# Fitting a nanobody to a DUF4258 domain-containing protein

Oily side chains gain from being buried, while charged ones pay for it unless they find a partner. This site, on a DUF4258 domain-containing protein from Candidatus Woesearchaeota, posed both problems at once: hydrophobic strands lay between helices rich in arginine, lysine and glutamate. All structures and outcomes here were computed, and none came from an assay.

Target: MSLRDKILGSEHVRERMEQRNISEKDIDAALNGEEISLDNGSTLRVGEVGDRHPSVVGDDITDYTVFNMTHKELVRYKRKHGAK

Starting nanobody: QVQLQESGGGLVQAGGSLRLSCAASERTSSIYAIGWFRQGPGKEREFAAAIIWSSGSTYYADSVKGRFTISRDNDKNTVYLQMNSLKPDDTAVYYCAAGTDSYFPPIEFRSLYDYWGQGTQVTVSS

The predicted pose of the binder on its target:
Amino acid sequence: MSLRDKILGSEHVRERMEQRNISEKDIDAALNGEEISLDNGSTLRVGEVGDRHPSVVGDDITDYTVFNMTHKELVRYKRKHGAK
Amino acid sequence: QVQLQESGGGLVQAGGSLRLSCAASERTSSIYAIGWFRQGPGKEREFAAAIIWSSGSTYYADSVKGRFTISRDNDKNTVYLQMNSLKPDDTAVYYCAAGTDSYFPPIEFRSLYDYWGQGTQVTVSS
Repeated sequence: MSLRDKILGSEHVRERMEQRNISEKDIDAALNGEEISLDNGSTLRVGEVGDRHPSVVGDDITDYTVFNMTHKELVRYKRKHGAK
Repeated sequence: QVQLQESGGGLVQAGGSLRLSCAASERTSSIYAIGWFRQGPGKEREFAAAIIWSSGSTYYADSVKGRFTISRDNDKNTVYLQMNSLKPDDTAVYYCAAGTDSYFPPIEFRSLYDYWGQGTQVTVSS
């Protein structure tokens, strides 16, 4: 079962997609996008669709969620994690 | 469905202090995090502070670190934002928000919060 199939088959993820106006195409963009490893061991995957950054975060243990970032939020997040 | 009500806003002079409260509905078992966001005149709503409901772990925007403290009352469904050393730039409508996802280190993103209060005005005069 592919990662895409796991994510799009999740009832939780489907609920969040509806609540947050995130399409399957947005999920595909996130899954093909930049990966950022998080301190809790999960992975943040960041797509680019115009000026939006639909994102997928989680892993098989903690499950997955999906949300949007603006470009400003993404830049600020990366700067915070890049600060020494 | 989570319902949130802010209180405690008002007019205060620069250097002063104010404490905001956010009362959550009885559906607190579904809440993972409570955050405070603020929207100044002509600006976008921006993250200020958040607390993880169960652990009490706290997070702050750089602009408020050391001046603002978020806390939770163990016996109530209430979150507080203590705001000290207030500056005119802190003038904003302050919103509390609730997120129900369990996966946060990126706790500052507005789109992770699905439930919002109506807001309370904080005005800091010079």

Numbering runs sequentially along each chain, without an antibody scheme. Residues from 100 upward belong to the binder's CDR3 loop, which made the starting interface; lower numbers are the target's unless marked otherwise. Each mutant was built on and compared with the running best, initially the starting nanobody.

## P105I and L112Y

P105 had no lasting contact, and L112 lay against F67. Predicted affinity was essentially unchanged, so neither edit was kept. In a shifted pose, I105 reached T65 and F67, but Y112 only grazed R20 and F109 left F67. Gains and losses may have cancelled.

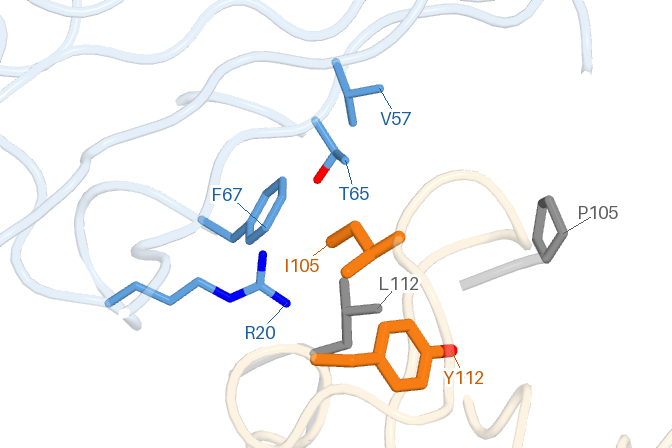
P105I and L112Y near target R20, T65 and F67, with the old binder overlaid on the new pose (old side chains gray, new orange, target residues blue). Dashes in these pictures mark polar contacts in a single prediction; some don't hold up in repeat predictions, and the text doesn't count them.

## E108Y and D114I

E108 rested on Y77, and D114 formed a salt bridge with R20. The predicted effect was negative, and the pair was dropped. No reliable pose emerged, though losing the charge partner of R20 was a plausible cost.

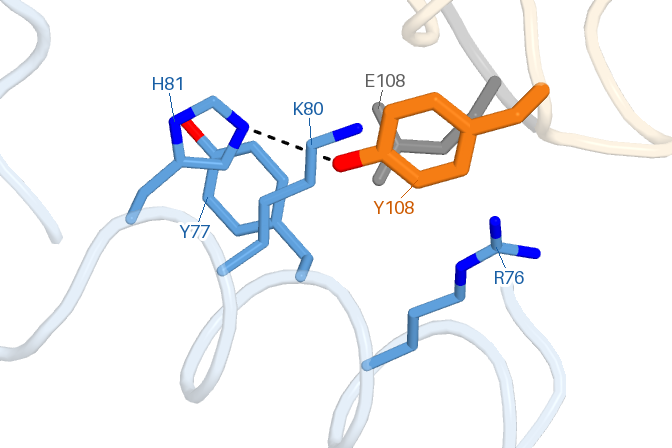
E108Y with target R76, Y77, K80 and H81.

## Y103R, F109L and D114I

Y103 touched V57, T62, Y64 and T65; F109 covered F67, M69, E73 and Y77; D114 paired with R20. This mutant was predicted to bind far more weakly and was discarded. Its placement was uncertain, and removing aromatic rings along with a salt bridge left no single culprit.

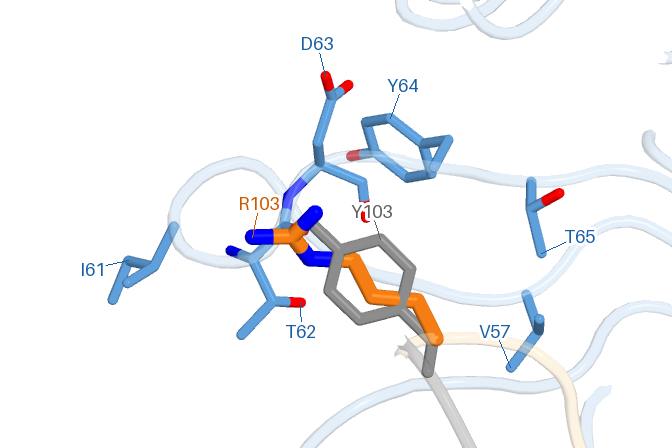
Y103R overlaid on the earlier pose, near target V57, T62, Y64 and T65.

## D101Q and P105T

D101 formed salt bridges with R16 and R20 and hydrogen bonds with H12 and T65, while P105 had no steady partner. The edits were expected to reduce affinity sharply and were not kept. The complex could not be modelled reliably. Neutral glutamine may have suited the arginines poorly, or the loop may have needed proline's stiffness.

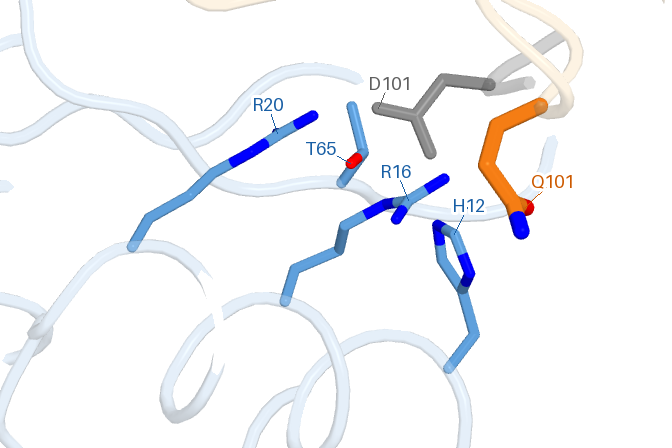
D101Q with target H12, R16, R20 and T65.

## I107E and R110E

I107 made no consistent contact, and R110 only brushed E73. The mutant was predicted to bind more tightly and became the running best. The pose shifted: the backbone of E110 hydrogen-bonded to E73, E108 gained a salt bridge with K80, and E107 stayed free. A more negative loop may have suited this largely basic helix, although neither edit was tested alone.

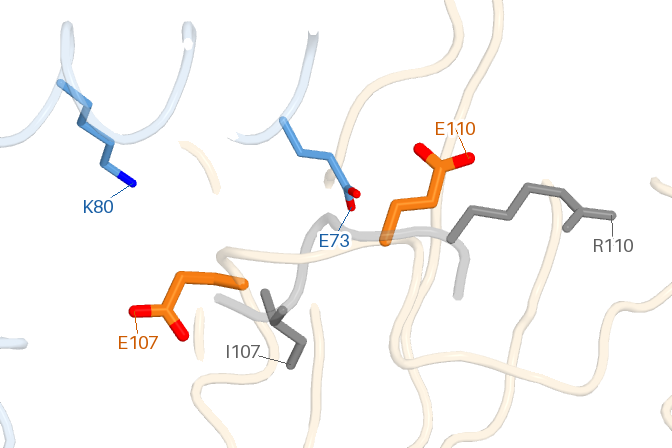
R110E and I107E with target E73 and K80.

## T100P, Y103F and E107W

T100 hydrogen-bonded to R16, Y103 now touched just T62, and E107 had no partner. The predicted effect was positive, and all three edits were carried forward.

In another shift of pose, P100 leaned on R16, W107 skimmed K80, and F103 spread over V57, G58 and T62 through T65. The unedited F104 gained contacts with L38, L44 and F67. Shedding the tyrosine hydroxyl may have let the neighboring rings settle onto the strands and bury more hydrophobic surface.

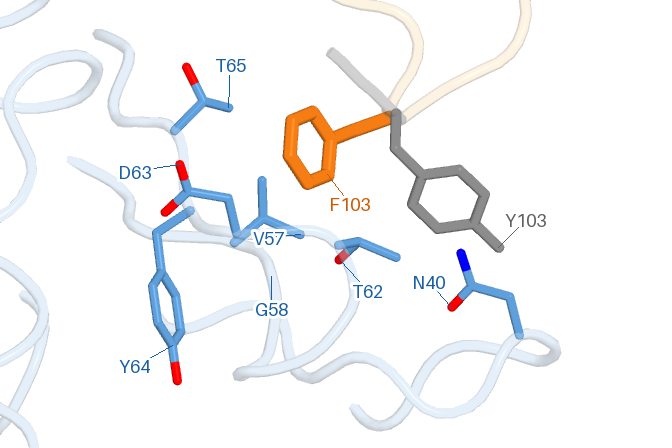
Y103F with target V57, G58 and T62 through T65.

## P100A, F103L and L112I

P100 sat against R16, F103 spanned V57, G58 and T62 through T65, and L112 touched F67. Predicted affinity fell steeply, and the running best stood. I112 still met F67, but A100 hardly reached R16, and L103 lost G58, T62 and D63. The smaller side chains probably covered too little surface.

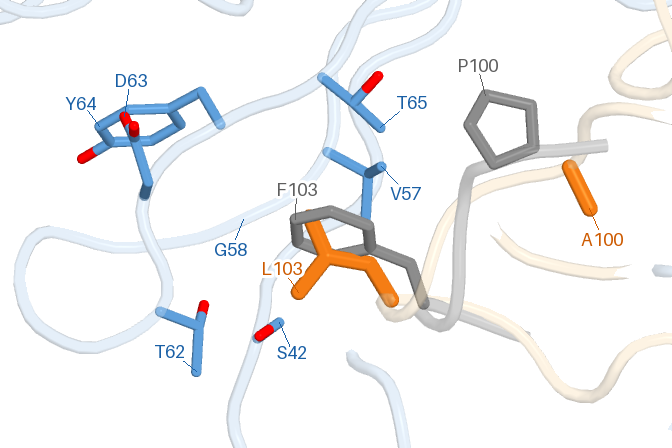
F103L and P100A with target V57, G58 and T62 through T65.

## I34V and F103H

The binder's I34, in CDR1, had no steady target contact; F103 lay across V57 and the loop around T62. The mutant was predicted to bind more weakly and was set aside. Binder V34 made no contact either, H103 only grazed H12, T62 and D63, and F104 lost L38, L44 and V57. That lost packing was a likely cost, but either edit could have caused it.

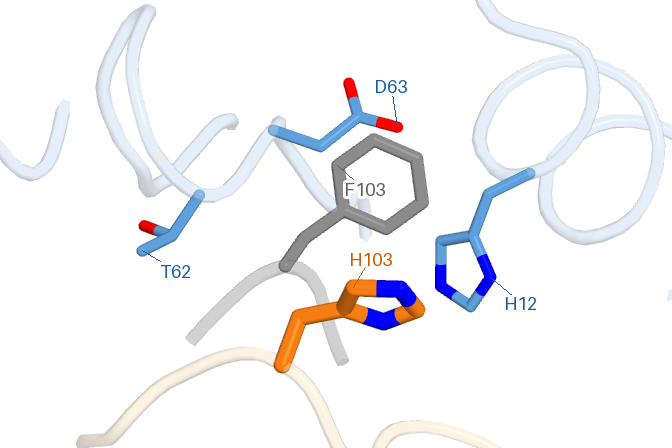
F103H near target H12, T62 and D63, with the old binder overlaid on the new pose.

## F103W and F109Y

F103 occupied its patch beside V57, and F109 covered F67, M69, E73 and Y77. The predicted effect was strongly negative, so both phenylalanines stayed. W103 left V57, touching H12 and hydrogen-bonding to the T62 backbone, while Y109 lost F67 and F104 lost L44 and Y77. The larger rings apparently fitted the strands less well.

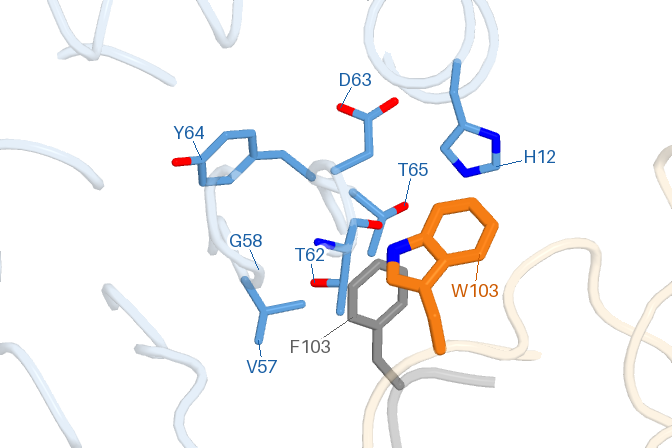
F103W with target H12, V57, T62 and T65.

## F109Y, S111D and D114L

F109 lay against F67, M69, E73 and Y77, S111 hydrogen-bonded to E73 and the N68 backbone, and D114 paired with R20. A much weaker complex was predicted, and the edits were dropped. No dependable pose was found. Aspartate at 111 might have been repelled by E73, and leucine could not replace a salt bridge.

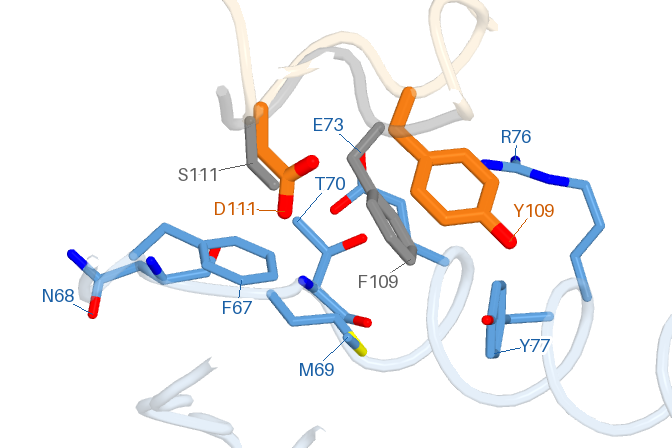
S111D and F109Y overlaid on the earlier pose, near target F67, N68, E73 and Y77.

## F103Y and E108S

F103 covered V57, G58 and the adjoining loop; E108 contacted R76 and Y77 and formed a salt bridge with K80. These edits were expected to reduce affinity greatly and were not adopted. Y103 retained just T62 and D63, S108 held nothing, and F104 lost L44 and V57. Both poorer packing and the missing charge pair probably contributed.

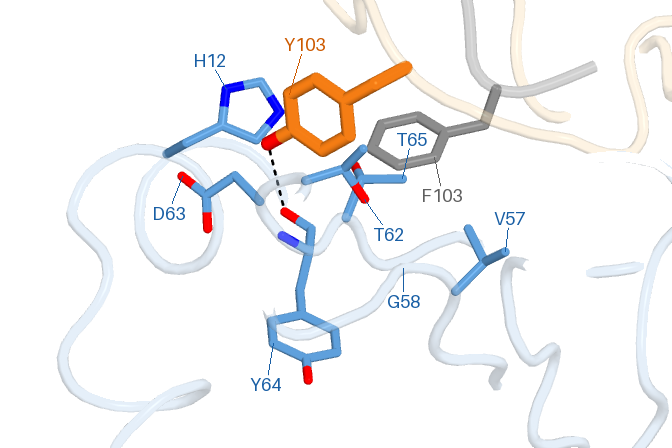
F103Y with target V57, G58, T62 and D63.

## D101Y, F104Q and F109Q

D101 engaged R16, R20 and T65. F104 nestled among L38, L44, V57, F67 and Y77, with F109 alongside on F67, M69, E73 and Y77. The mutant was predicted to bind far more weakly and was discarded. It had no trustworthy pose, but polar glutamines were likely poor substitutes on so hydrophobic a surface, and tyrosine removed a charge.

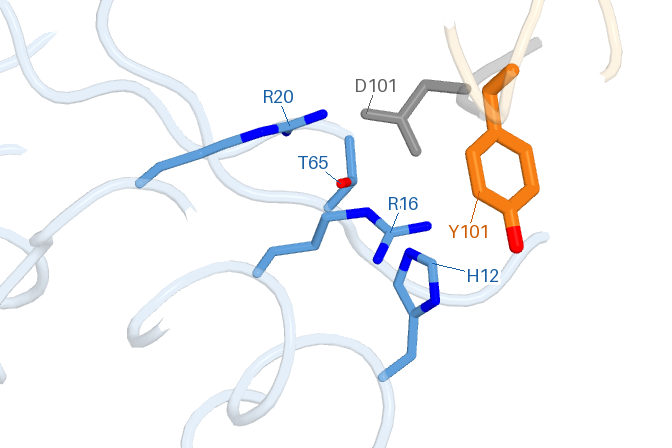
D101Y overlaid on the earlier pose, near target H12, R16, R20 and T65.

## S30G, S111D and D114I

The binder's S30, in CDR1, had no regular partner. S111 bonded to N68 and E73, and D114 to R20. The predicted effect was large and negative, leaving the running best in place. Binder G30 stayed free, D111 kept N68 but exchanged E73 for R20 and F67, and I114 lay against R16, Q19 and R20. The added packing seemingly could not repay the lost polar bonds and F104's departure from L44 and Y77.

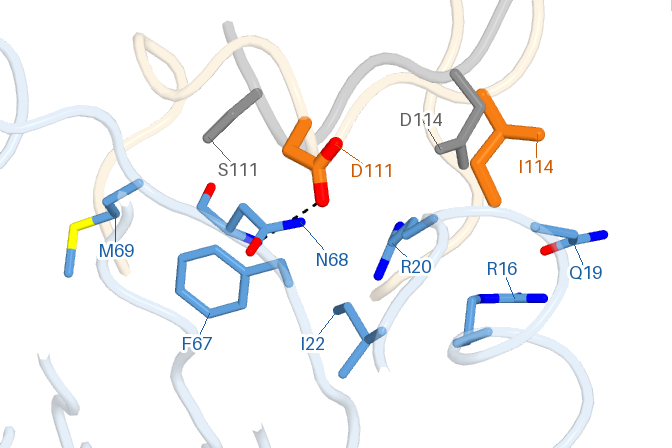
S111D and D114I with target R16, Q19, R20, F67 and N68.

## P100S, F109Y and Y115G

P100 rested on R16, F109 covered F67, M69, E73 and Y77, and Y115 brushed Q19. Binding was predicted to weaken greatly, so none was retained. S100 hydrogen-bonded to R16, Y109 preserved the old ring's contacts, and G115 touched nothing. These local changes explained little; the cost may have come from F103 losing V57 and F104 losing L38 and L44.

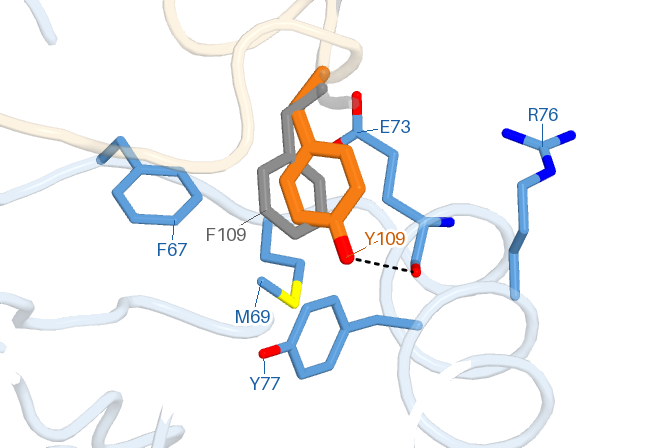
F109Y with target F67, M69, E73 and Y77.

## P100G, F103H and W107E

P100 leaned on R16, F103 spanned V57, G58 and T62 through T65, and W107 skimmed K80. The combination was expected to enhance affinity and became the running best.

G100 and E107 made no steady contacts, and D101 lost its R20 salt bridge and T65 hydrogen bond. H103, however, stayed on V57 and G58 while hydrogen-bonding to T62 and the D63 backbone. Histidine had not settled there alongside I34V, so its fit apparently depended on context, perhaps on the flexibility of glycine at 100.

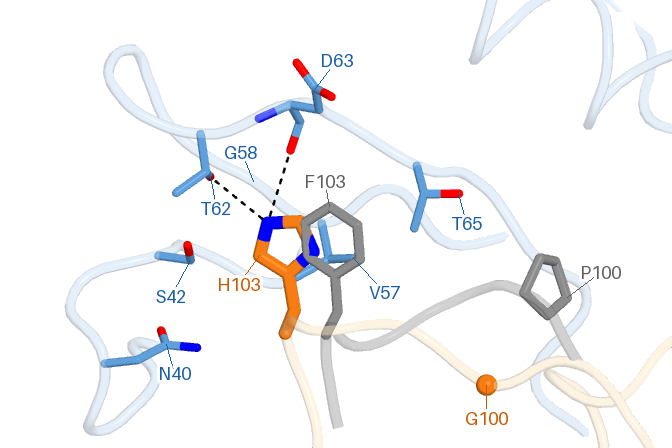
F103H and P100G with target V57, G58, T62 and D63.

## F104Y, F109M and L112I

F104 touched L38, L44, V57, F67 and Y77; F109 met F67, M69, E73 and Y77; L112 lay on F67. The mutant was predicted to bind much more weakly and was not kept. Y104 held just F67 and Y77, both M109 and I112 lost F67, and H103 left V57. D101 gained polar bonds, which apparently could not offset the thinner hydrophobic packing.

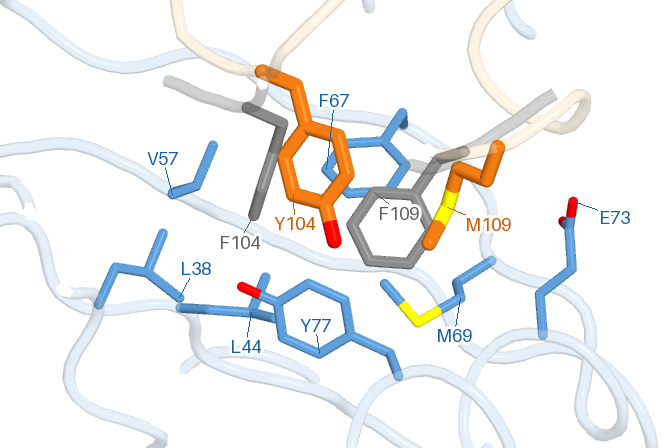
F104Y and F109M with target L38, L44, V57, F67 and Y77.

## S30T, F109I and D114A

The binder's S30 grazed R16, F109 covered F67, M69, E73 and Y77, and D114 touched Q19 and paired with R20. The predicted effect was strongly negative, and the running best stood. Binder T30 made a backbone hydrogen bond to R16, but I109 reached only F67, A114 lost the salt bridge, and S111 released N68. Both shorter CDR3 side chains probably gave up useful contact.

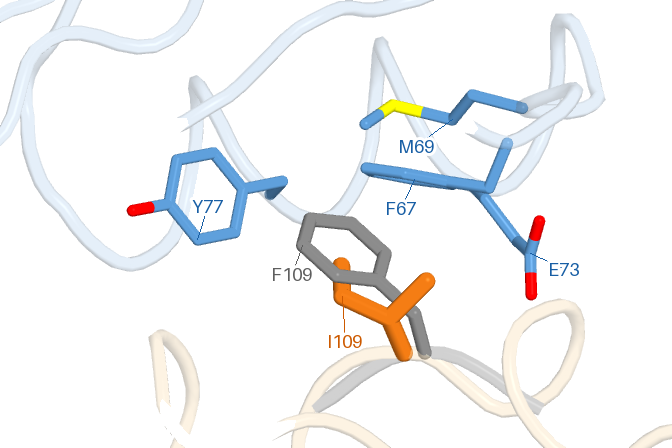
F109I with target F67, M69, E73 and Y77.

## The overall best design

The best design carried T100G, Y103H, I107E and R110E. It was predicted to bind far more tightly than the start, with a confidently modelled interface.

Final nanobody: QVQLQESGGGLVQAGGSLRLSCAASERTSSIYAIGWFRQGPGKEREFAAAIIWSSGSTYYADSVKGRFTISRDNDKNTVYLQMNSLKPDDTAVYYCAAGGDSHFPPEEFESLYDYWGQGTQVTVSS

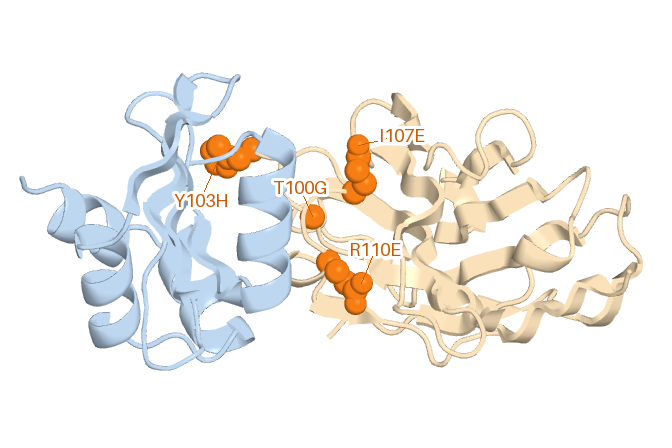
The final complex, with the target pale blue, the binder pale orange and side chains that differ from the start as orange spheres.

## What the predictions favor

The predictions favored a hydrophobic center: phenylalanine at 104 against L38, L44, V57, F67 and Y77, phenylalanine at 109 across F67, M69, E73 and Y77, and leucine at 112 on F67. Position 103 suited a compact ring that stayed on V57, either phenylalanine or, in a suitable loop, histidine bonding to T62 and D63.

Around that center, they favored acids facing the target's bases: D114 with R20, E108 with K80, and the binder's framework E44 with K72. Small, neutral S111 bonded to N68 and E73, the E110 backbone to E73, and Y115 to Q19. D101 ended up touching only T65, yet both mutants replacing it fared much worse.

The edits to avoid were those that replaced F104 or F109, even with tyrosine, removed the acid at 101, 108 or 114, put an acid at 111, or pulled the rings off the strands. Every mutant combined edits, so these preferences remain inferences about individual positions.